Q: What is the starting design, and how does it sit on its target?

The target, a Eubacteriales thioredoxin: MAIFNVNMDNFDSEVLNTATPVVIDFWAPWCGYCRGIAPTVDQIADAYEGKIRVGKLNIDDSMPLAERYQISTIPTLLFFRDGAVGQPLVNPPSRGAIEEWLGANGVTLD

The 86-residue minibinder: GKHPEEEASKEFDGIKVRVVFKGGWLFVKVESKREASQEDIKRLADLIKELAEDKEITAEEVAERVIDFLKKLDASFKEIWFFFRR

Computed backbone of the complex, before any changes:
């Protein structure tokens, strides 16, 4: 399946050292809107299968990774390709905004 | 914590702010009726980062500063949490 959990143990292998671009959803269980966009993130993972992988990073157990990439807000999406970080999407308002952001990072459904 | 200085909430004209100090971190929740620009989110993040560096500031004072700032921005947010190490 497309969505996996990202943590400090698997970040290097699953996010940095992989050929497929990775989108990370930074979230926390106590963040209502983070939970509210989870179905939308699921839809993106399904629609973009084969083009990206989608991981979820719970800041409660992986705060050092949030700090490393200067993530100071949730929900935030961050893009990785070939070990390099792209531009974040902070507080995504809709599926359309996420798709536009993916396009800006070079990923489309064409 | 059990101190009022560790948690506070303020609401003004559809803007809701909640502040929590926990585990050496400042967490700020902001929600409003309208979508905010990325620039406004960044300006607010910069303010909250500055407030987190003040070791004497209380949660109530943070909430006051954040809501006053938001009044000036004419901006709003879907629920967003900011978090900074103190």
């Amino acid at each position: 399946m497309a969505i996996f959990n990202v943590n400090m143990d698997n970040f290097d292998s699953e996010v940095l050292n992989t050929a497929t671009p990775v989108v990370i959803d930074f979230w926390a269980p106590w963040c209502g809107y983070c939970r509210g966009i989870a179905p939308t993130v699921d839809q993106i993972a399904d629609a973009y299968e084969g083009k990206i992988r989608v991981g979820k990073l719970n800041i409660d157990d992986s705060m050092p990774l949030a700090e490393r990439y200067q993530i100071s807000t949730i929900p935030t999406l961050l893009f990785f390709r070939d070990g390099a970080v792209g531009q974040p999407l902070v507080n995504p308002p809709s599926r359309g905004a996420i798709e536009e952001w993916l396009g800006a990072n070079g990923v489309t459904l064409d | 914590g059990k101190h009022p200085e560790e948690e506070a909430s303020k609401e003004f004209d559809g803007i809701k702010v909640r502040v929590v100090f926990k585990g050496g971190w400042l967490f700020v929740k902001v929600e409003s009726k309208r979508e905010a620009s990325q620039e406004d989110i960044k300006r607010l993040a910069d303010l909250i980062k500055e407030l987190a560096e003040d070791k004497e500031i209380t949660a109530e004072e943070v909430a006051e500063r954040v809501i006053d700032f938001l009044k000036k921005l004419d901006a709003s947010f879907k629920e967003i949490w900011f978090f900074f190490r103190r």

A: The binder's fourth strand pairs with the target's loop at S72 and I74, with nearby binder residues touching target W30, Y33, M63 and P93. All structures and binding effects here are computed predictions, however plausible, and none is measured.

Q: What does the binder mutant E79I/F83Y do?

A: E79 hydrogen-bonds to the backbone of target G32 and Y33, while F83 nestles among target I59, M63, I71 and I74. The mutant underperforms badly in silico, with no reliable pose. Lost hydrogen bonds or a hydroxyl in a greasy pocket could be responsible.

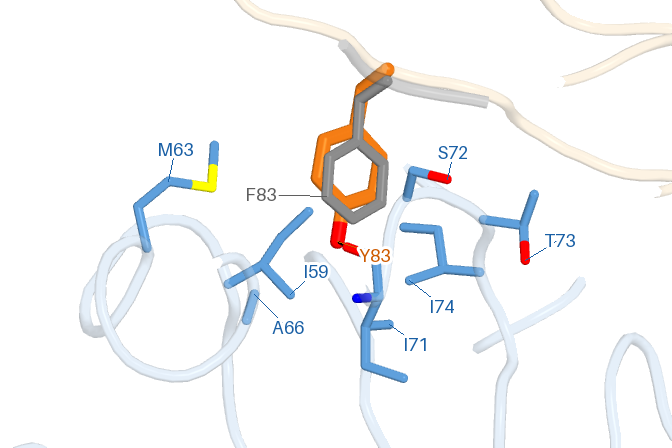
F83Y near target I59, M63 and I74, with the old side chain gray, the new one orange and target residues blue. In every panel, a dashed line is a polar contact in that particular model; the discussion ignores those that don't recur across predictions.

Q: And E79Q/F82W?

A: E79 holds target G32 and Y33; F82 rests on target T73. This pair also underperforms heavily. No dependable complex emerges, so contacts cannot explain why.

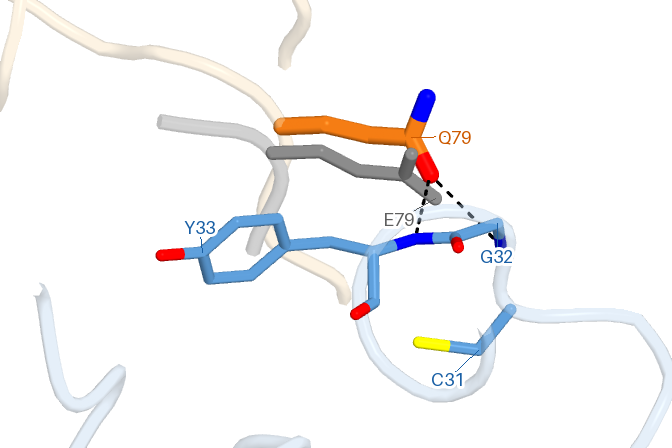
E79Q beside target C31, G32 and Y33.

Q: What about F27L/E79I?

A: F27 lies against target W30, and E79 bonds to the target backbone. Predicted performance falls far below the parent sequence, and the placement is uncertain. Isoleucine's side chain cannot hydrogen-bond, which may contribute.

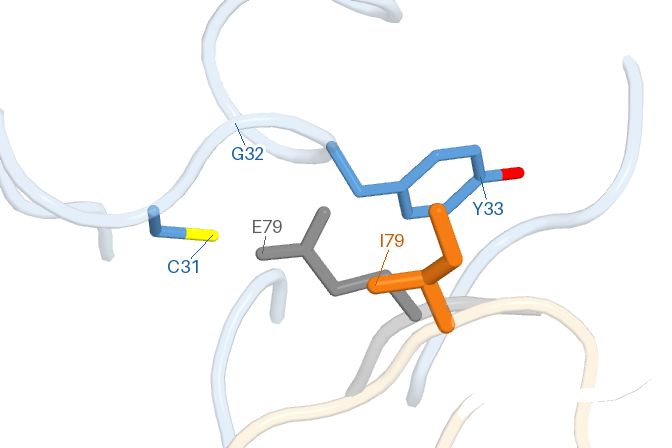
E79I beside target C31, G32 and Y33.

Q: How does F83M/R85Y fare?

A: F83 fills the hydrophobic pocket, and R85 forms a salt bridge with target E67. The mutant underperforms by a wide margin. M83 keeps the strand pairing but loses target M63, A66 and T73, while Y85 finds no lasting partner. Both losses probably matter.

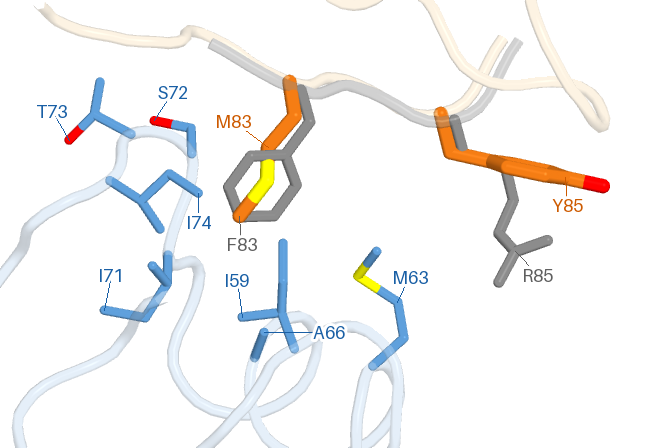
F83M/R85Y, with target I59, M63, I71 and I74.

Q: And I80E/F84W?

A: I80 touches target T73 and N91; F84 touches target S72. In silico, the pair greatly underperforms and has no trustworthy pose. The added charge or bulk may disturb the pairing strand.

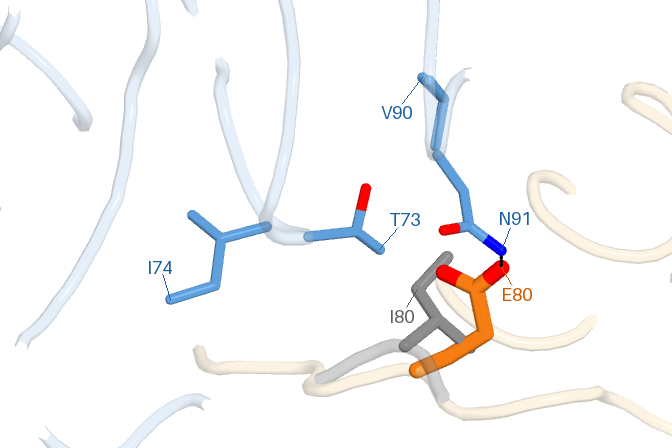
I80E near target T73, I74, V90 and N91.

Q: What happens with K78I/W81K?

A: K78 leans on target Y33 and bonds to target P93's backbone; W81 covers target W30, C31 and I74. The mutant underperforms severely, without a convincing pose. Lysine is plausibly a poor substitute for a broad ring on that nonpolar patch.

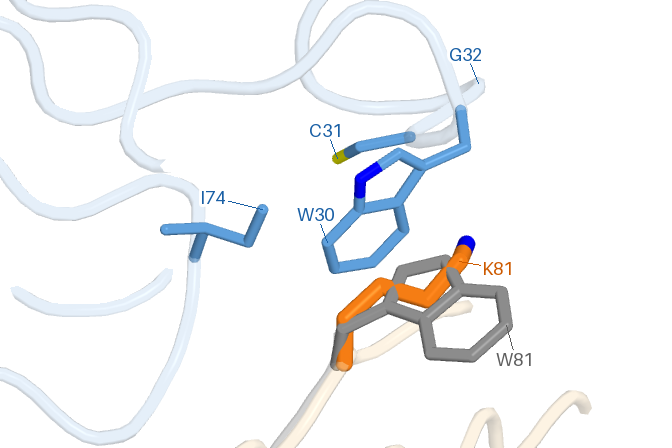
W81K near target W30, C31 and I74.

Q: And W25F/W81E?

A: W25 meets target M63 and E67, and W81 covers the patch around target C31. The model has this mutant underperforming sharply. F25 keeps both partners, but E81 loses C31, and contacts with target V90 and P93 vanish elsewhere. Losing W81's ring seems the likelier cause.

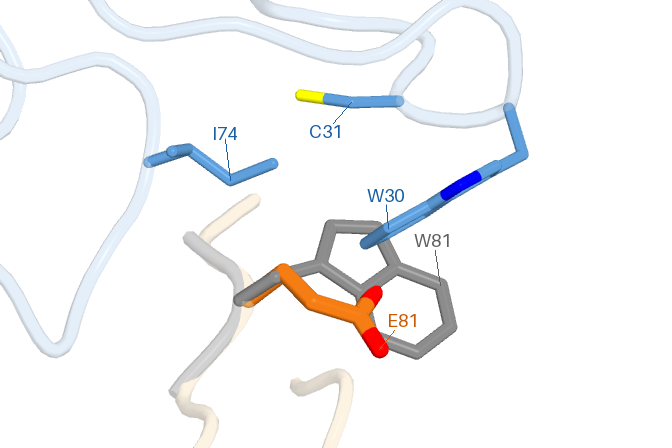
W81E near target W30, C31 and I74.

Q: What about L73R/K78Y?

A: Binder L73, on the second helix, has no stable target contact; K78 touches target Y33 and P93. This mutant outperforms in silico and becomes the parent sequence. Y78 rests against both residues without the old hydrogen bond, while R73 stays off the target. Ring packing may help, but neither mutation is tested alone.

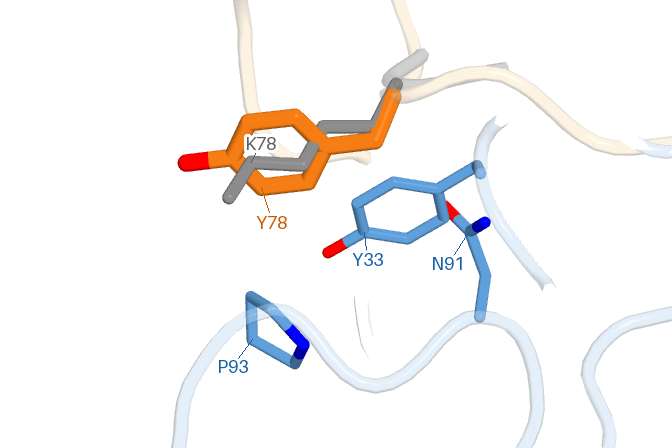
K78Y with target Y33, N91 and P93.

Q: How does E35F/E79S compare with that parent?

A: E35 touches target P93, and E79 bonds to target G32 and Y33. The mutant underperforms. F35 still meets P93, but S79 keeps only a contact with Y33, probably being too short to make the hydrogen bonds.

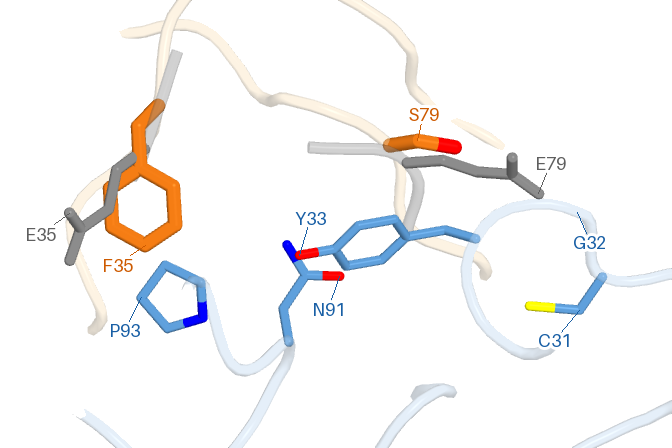
E35F/E79S near target G32, Y33 and P93.

Q: And Y78F/F83K?

A: Y78 sits against target Y33 and P93, and F83 occupies the pocket. The result is a steep computed underperformance, with no credible pose. Burying lysine's charge looks more damaging than removing tyrosine's hydroxyl.

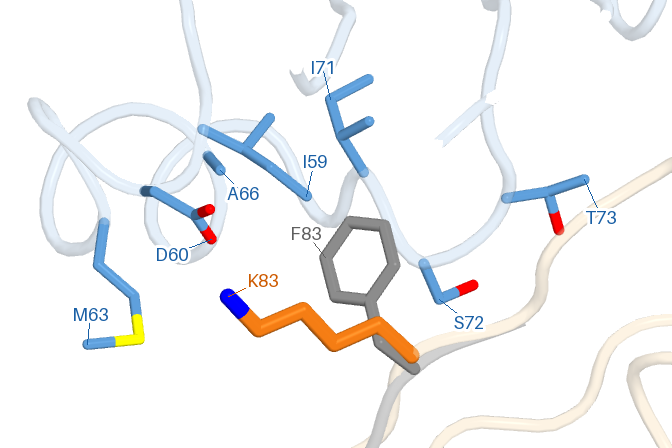
F83K among target I59, M63 and I71.

Q: What does Y78N/E79F do?

A: These loop neighbors both touch target Y33, with E79 supplying hydrogen bonds. The mutant underperforms its parent. N78 only grazes target Y33 and N91, and F79 meets Y33 without hydrogen bonding, suggesting a looser hold.

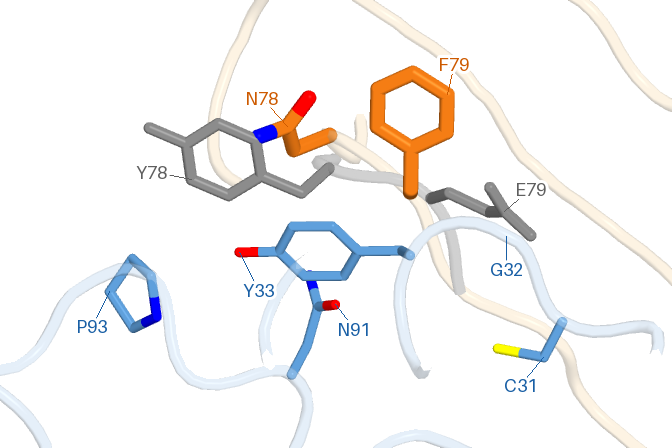
Y78N/E79F near target G32, Y33, N91 and P93.

Q: And E35Q/Y78K?

A: E35 and Y78 both touch target P93, and Y78 also meets target Y33. In silico, the mutant roughly matches the parent sequence, which is retained. Q35 loses its contact and K78 keeps only Y33. Tyrosine therefore seems dispensable, and may not explain the earlier gain.

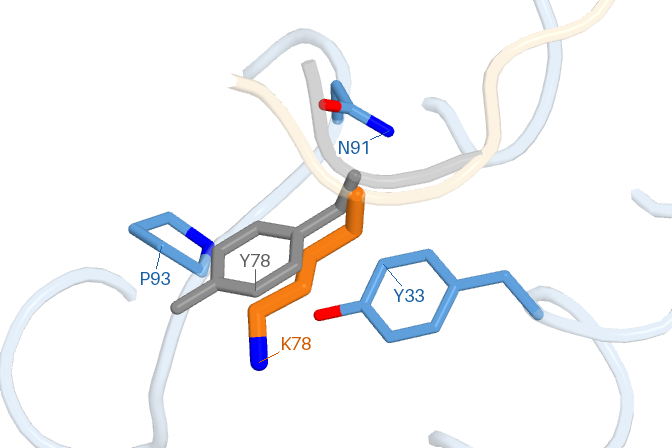
Y78K with target Y33, N91 and P93.

Q: What about Y78V/F83Y?

A: Y78 spans target Y33 and P93; F83 sits in the pocket. The pair underperforms markedly. V78 keeps only Y33, while Y83 retains its neighbors and adds a hydrogen bond to target I71's backbone. The contacts hardly explain so large a drop, though burying a hydroxyl may be costly.

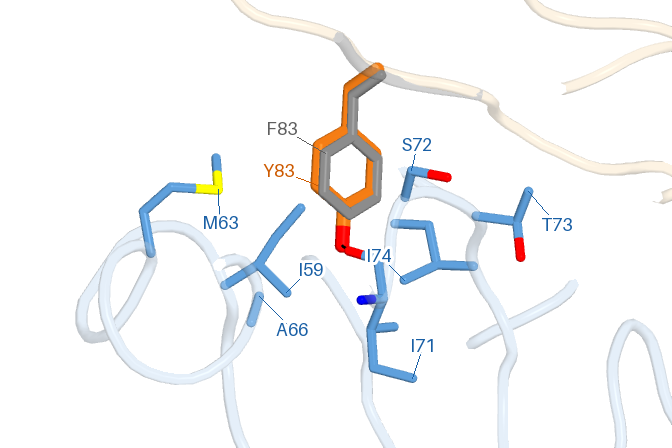
F83Y among target I59, M63, I71 and I74.

Q: How does S32G/E35P fare?

A: Binder S32 makes no persistent target contact, and E35, also in a loop, touches target P93. The mutant outperforms in silico and is carried forward. P35 still meets P93, and binder G32 contacts nothing on the target. With no new contacts, a more favorable loop shape is one possible reason.

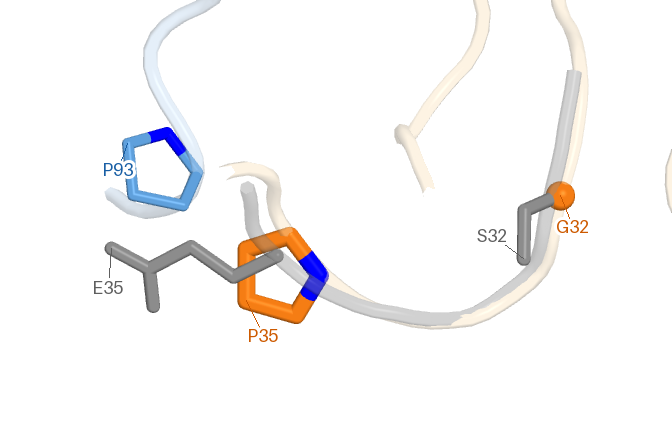
S32G/E35P, with target P93.

Q: And E79M/F83L?

A: E79 bonds to target G32 and Y33, and F83 fills the pocket. The mutant greatly underperforms the new parent sequence. M79 loses the hydrogen bonds, L83 loses target I59 and I71, and binder Y78 slips off target Y33 and P93. Nonpolar character alone apparently does not suffice.

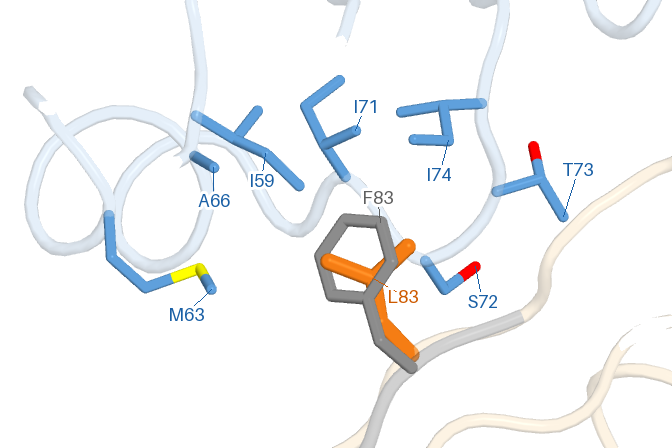
F83L among target I59, M63, I71 and I74.

Q: What happens with I80A/W81V?

A: I80 rests on target T73 and N91, and W81 on target W30, C31 and I74. Together the mutations underperform heavily in silico. A80 merely brushes the target, while V81 keeps its partners and strand pairing. The smaller side chains probably bury too little surface.

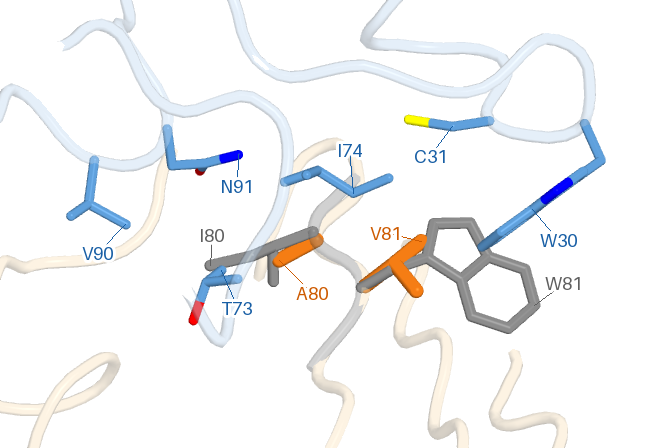
I80A/W81V near target W30, C31, T73 and N91.

Q: And F27A/E79Q?

A: F27 touches target W30; E79 bonds to target G32 and Y33. This mutant underperforms. A27 no longer reaches the target, whereas Q79 preserves glutamate's contacts. That points toward the missing ring, although losing the charge could also count.

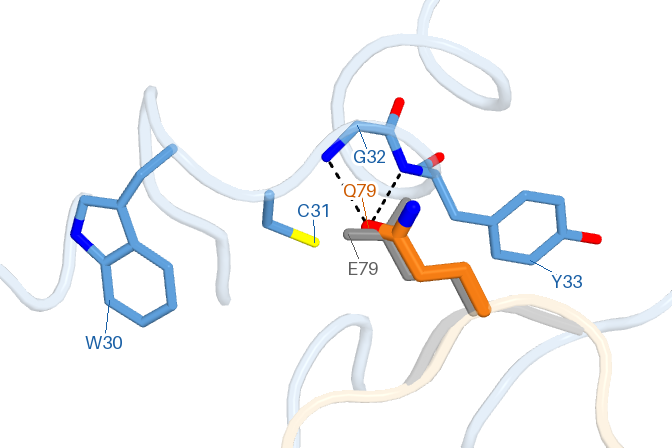
E79Q near target W30, G32 and Y33.

Q: What about F27W/D40I?

A: F27 touches only target W30, and D40, on the first helix, has no regular target contact. The pair outperforms in silico and becomes the parent sequence. W27 spans target W30, I59 and M63, while I40 stays clear. Broader hydrophobic coverage is the likely benefit, though I40 may help indirectly.

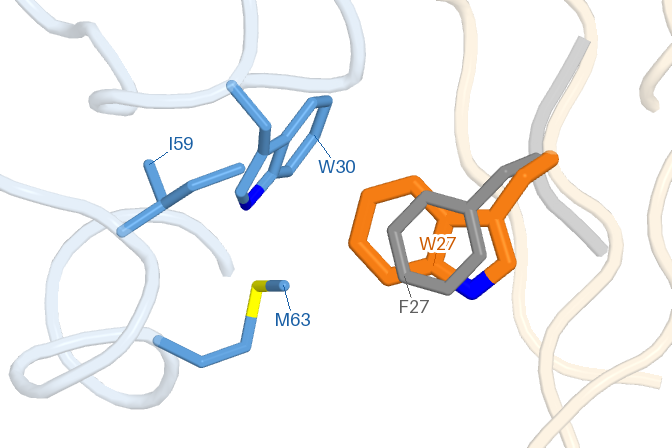
F27W with target W30, I59 and M63.

Q: And F77M/F82W?

A: F77 skims target N91, and F82 lies on target T73. The mutant underperforms its parent. Both new residues keep those contacts, and binder I41 gains target N91, so the contacts leave the decline unexplained.

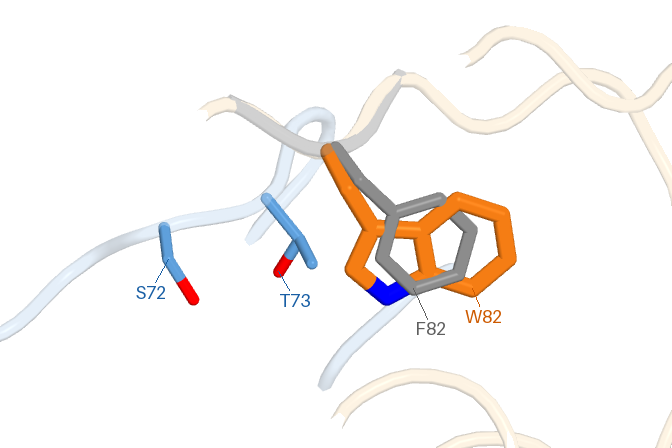
F82W beside target S72 and T73.

Q: Which design is best overall?

A: The one carrying F27W, S32G, E35P, D40I, L73R and K78Y. It far outperforms the start in silico, and its interface is predicted with confidence.

Its sequence: GKHPEEEASKEFDGIKVRVVFKGGWLWVKVEGKRPASQEIIKRLADLIKELAEDKEITAEEVAERVIDFLKKRDASFYEIWFFFRR

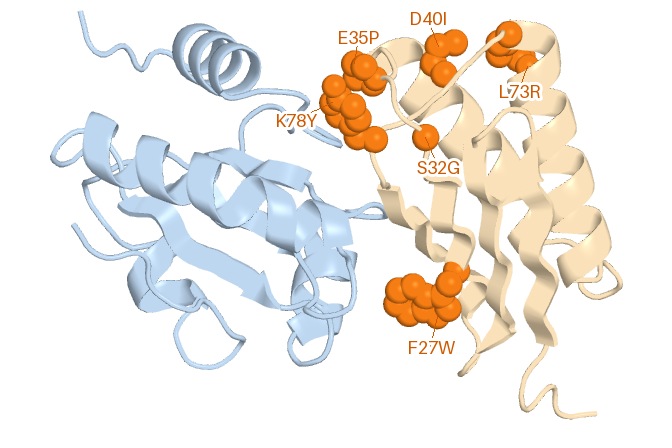
The final complex, with the target pale blue, the binder pale orange and the changed side chains as orange spheres.

Q: What does this target want from a binder?

A: The predictions favor a strand paired with target S72 and I74, carrying tryptophan at binder position 81 over target W30 and C31, and phenylalanine at 83 in the pocket of target I59, M63 and I71. They also favor glutamate at binder 79 to hydrogen-bond with target G32 and Y33, and a large aromatic at 27 reaching from target W30 to M63. The best design keeps hydrophobic side chains at binder 25, 80, 82 and 84, plus R85's salt bridge to target E67. Binder positions 35 and 78 look more tolerant.

The predictions argue against charged or smaller side chains at binder 80, 81 and 83, tyrosine at 83, tryptophan at 82, and replacing E79. Because every mutant changes two residues, each single-position preference remains an inference.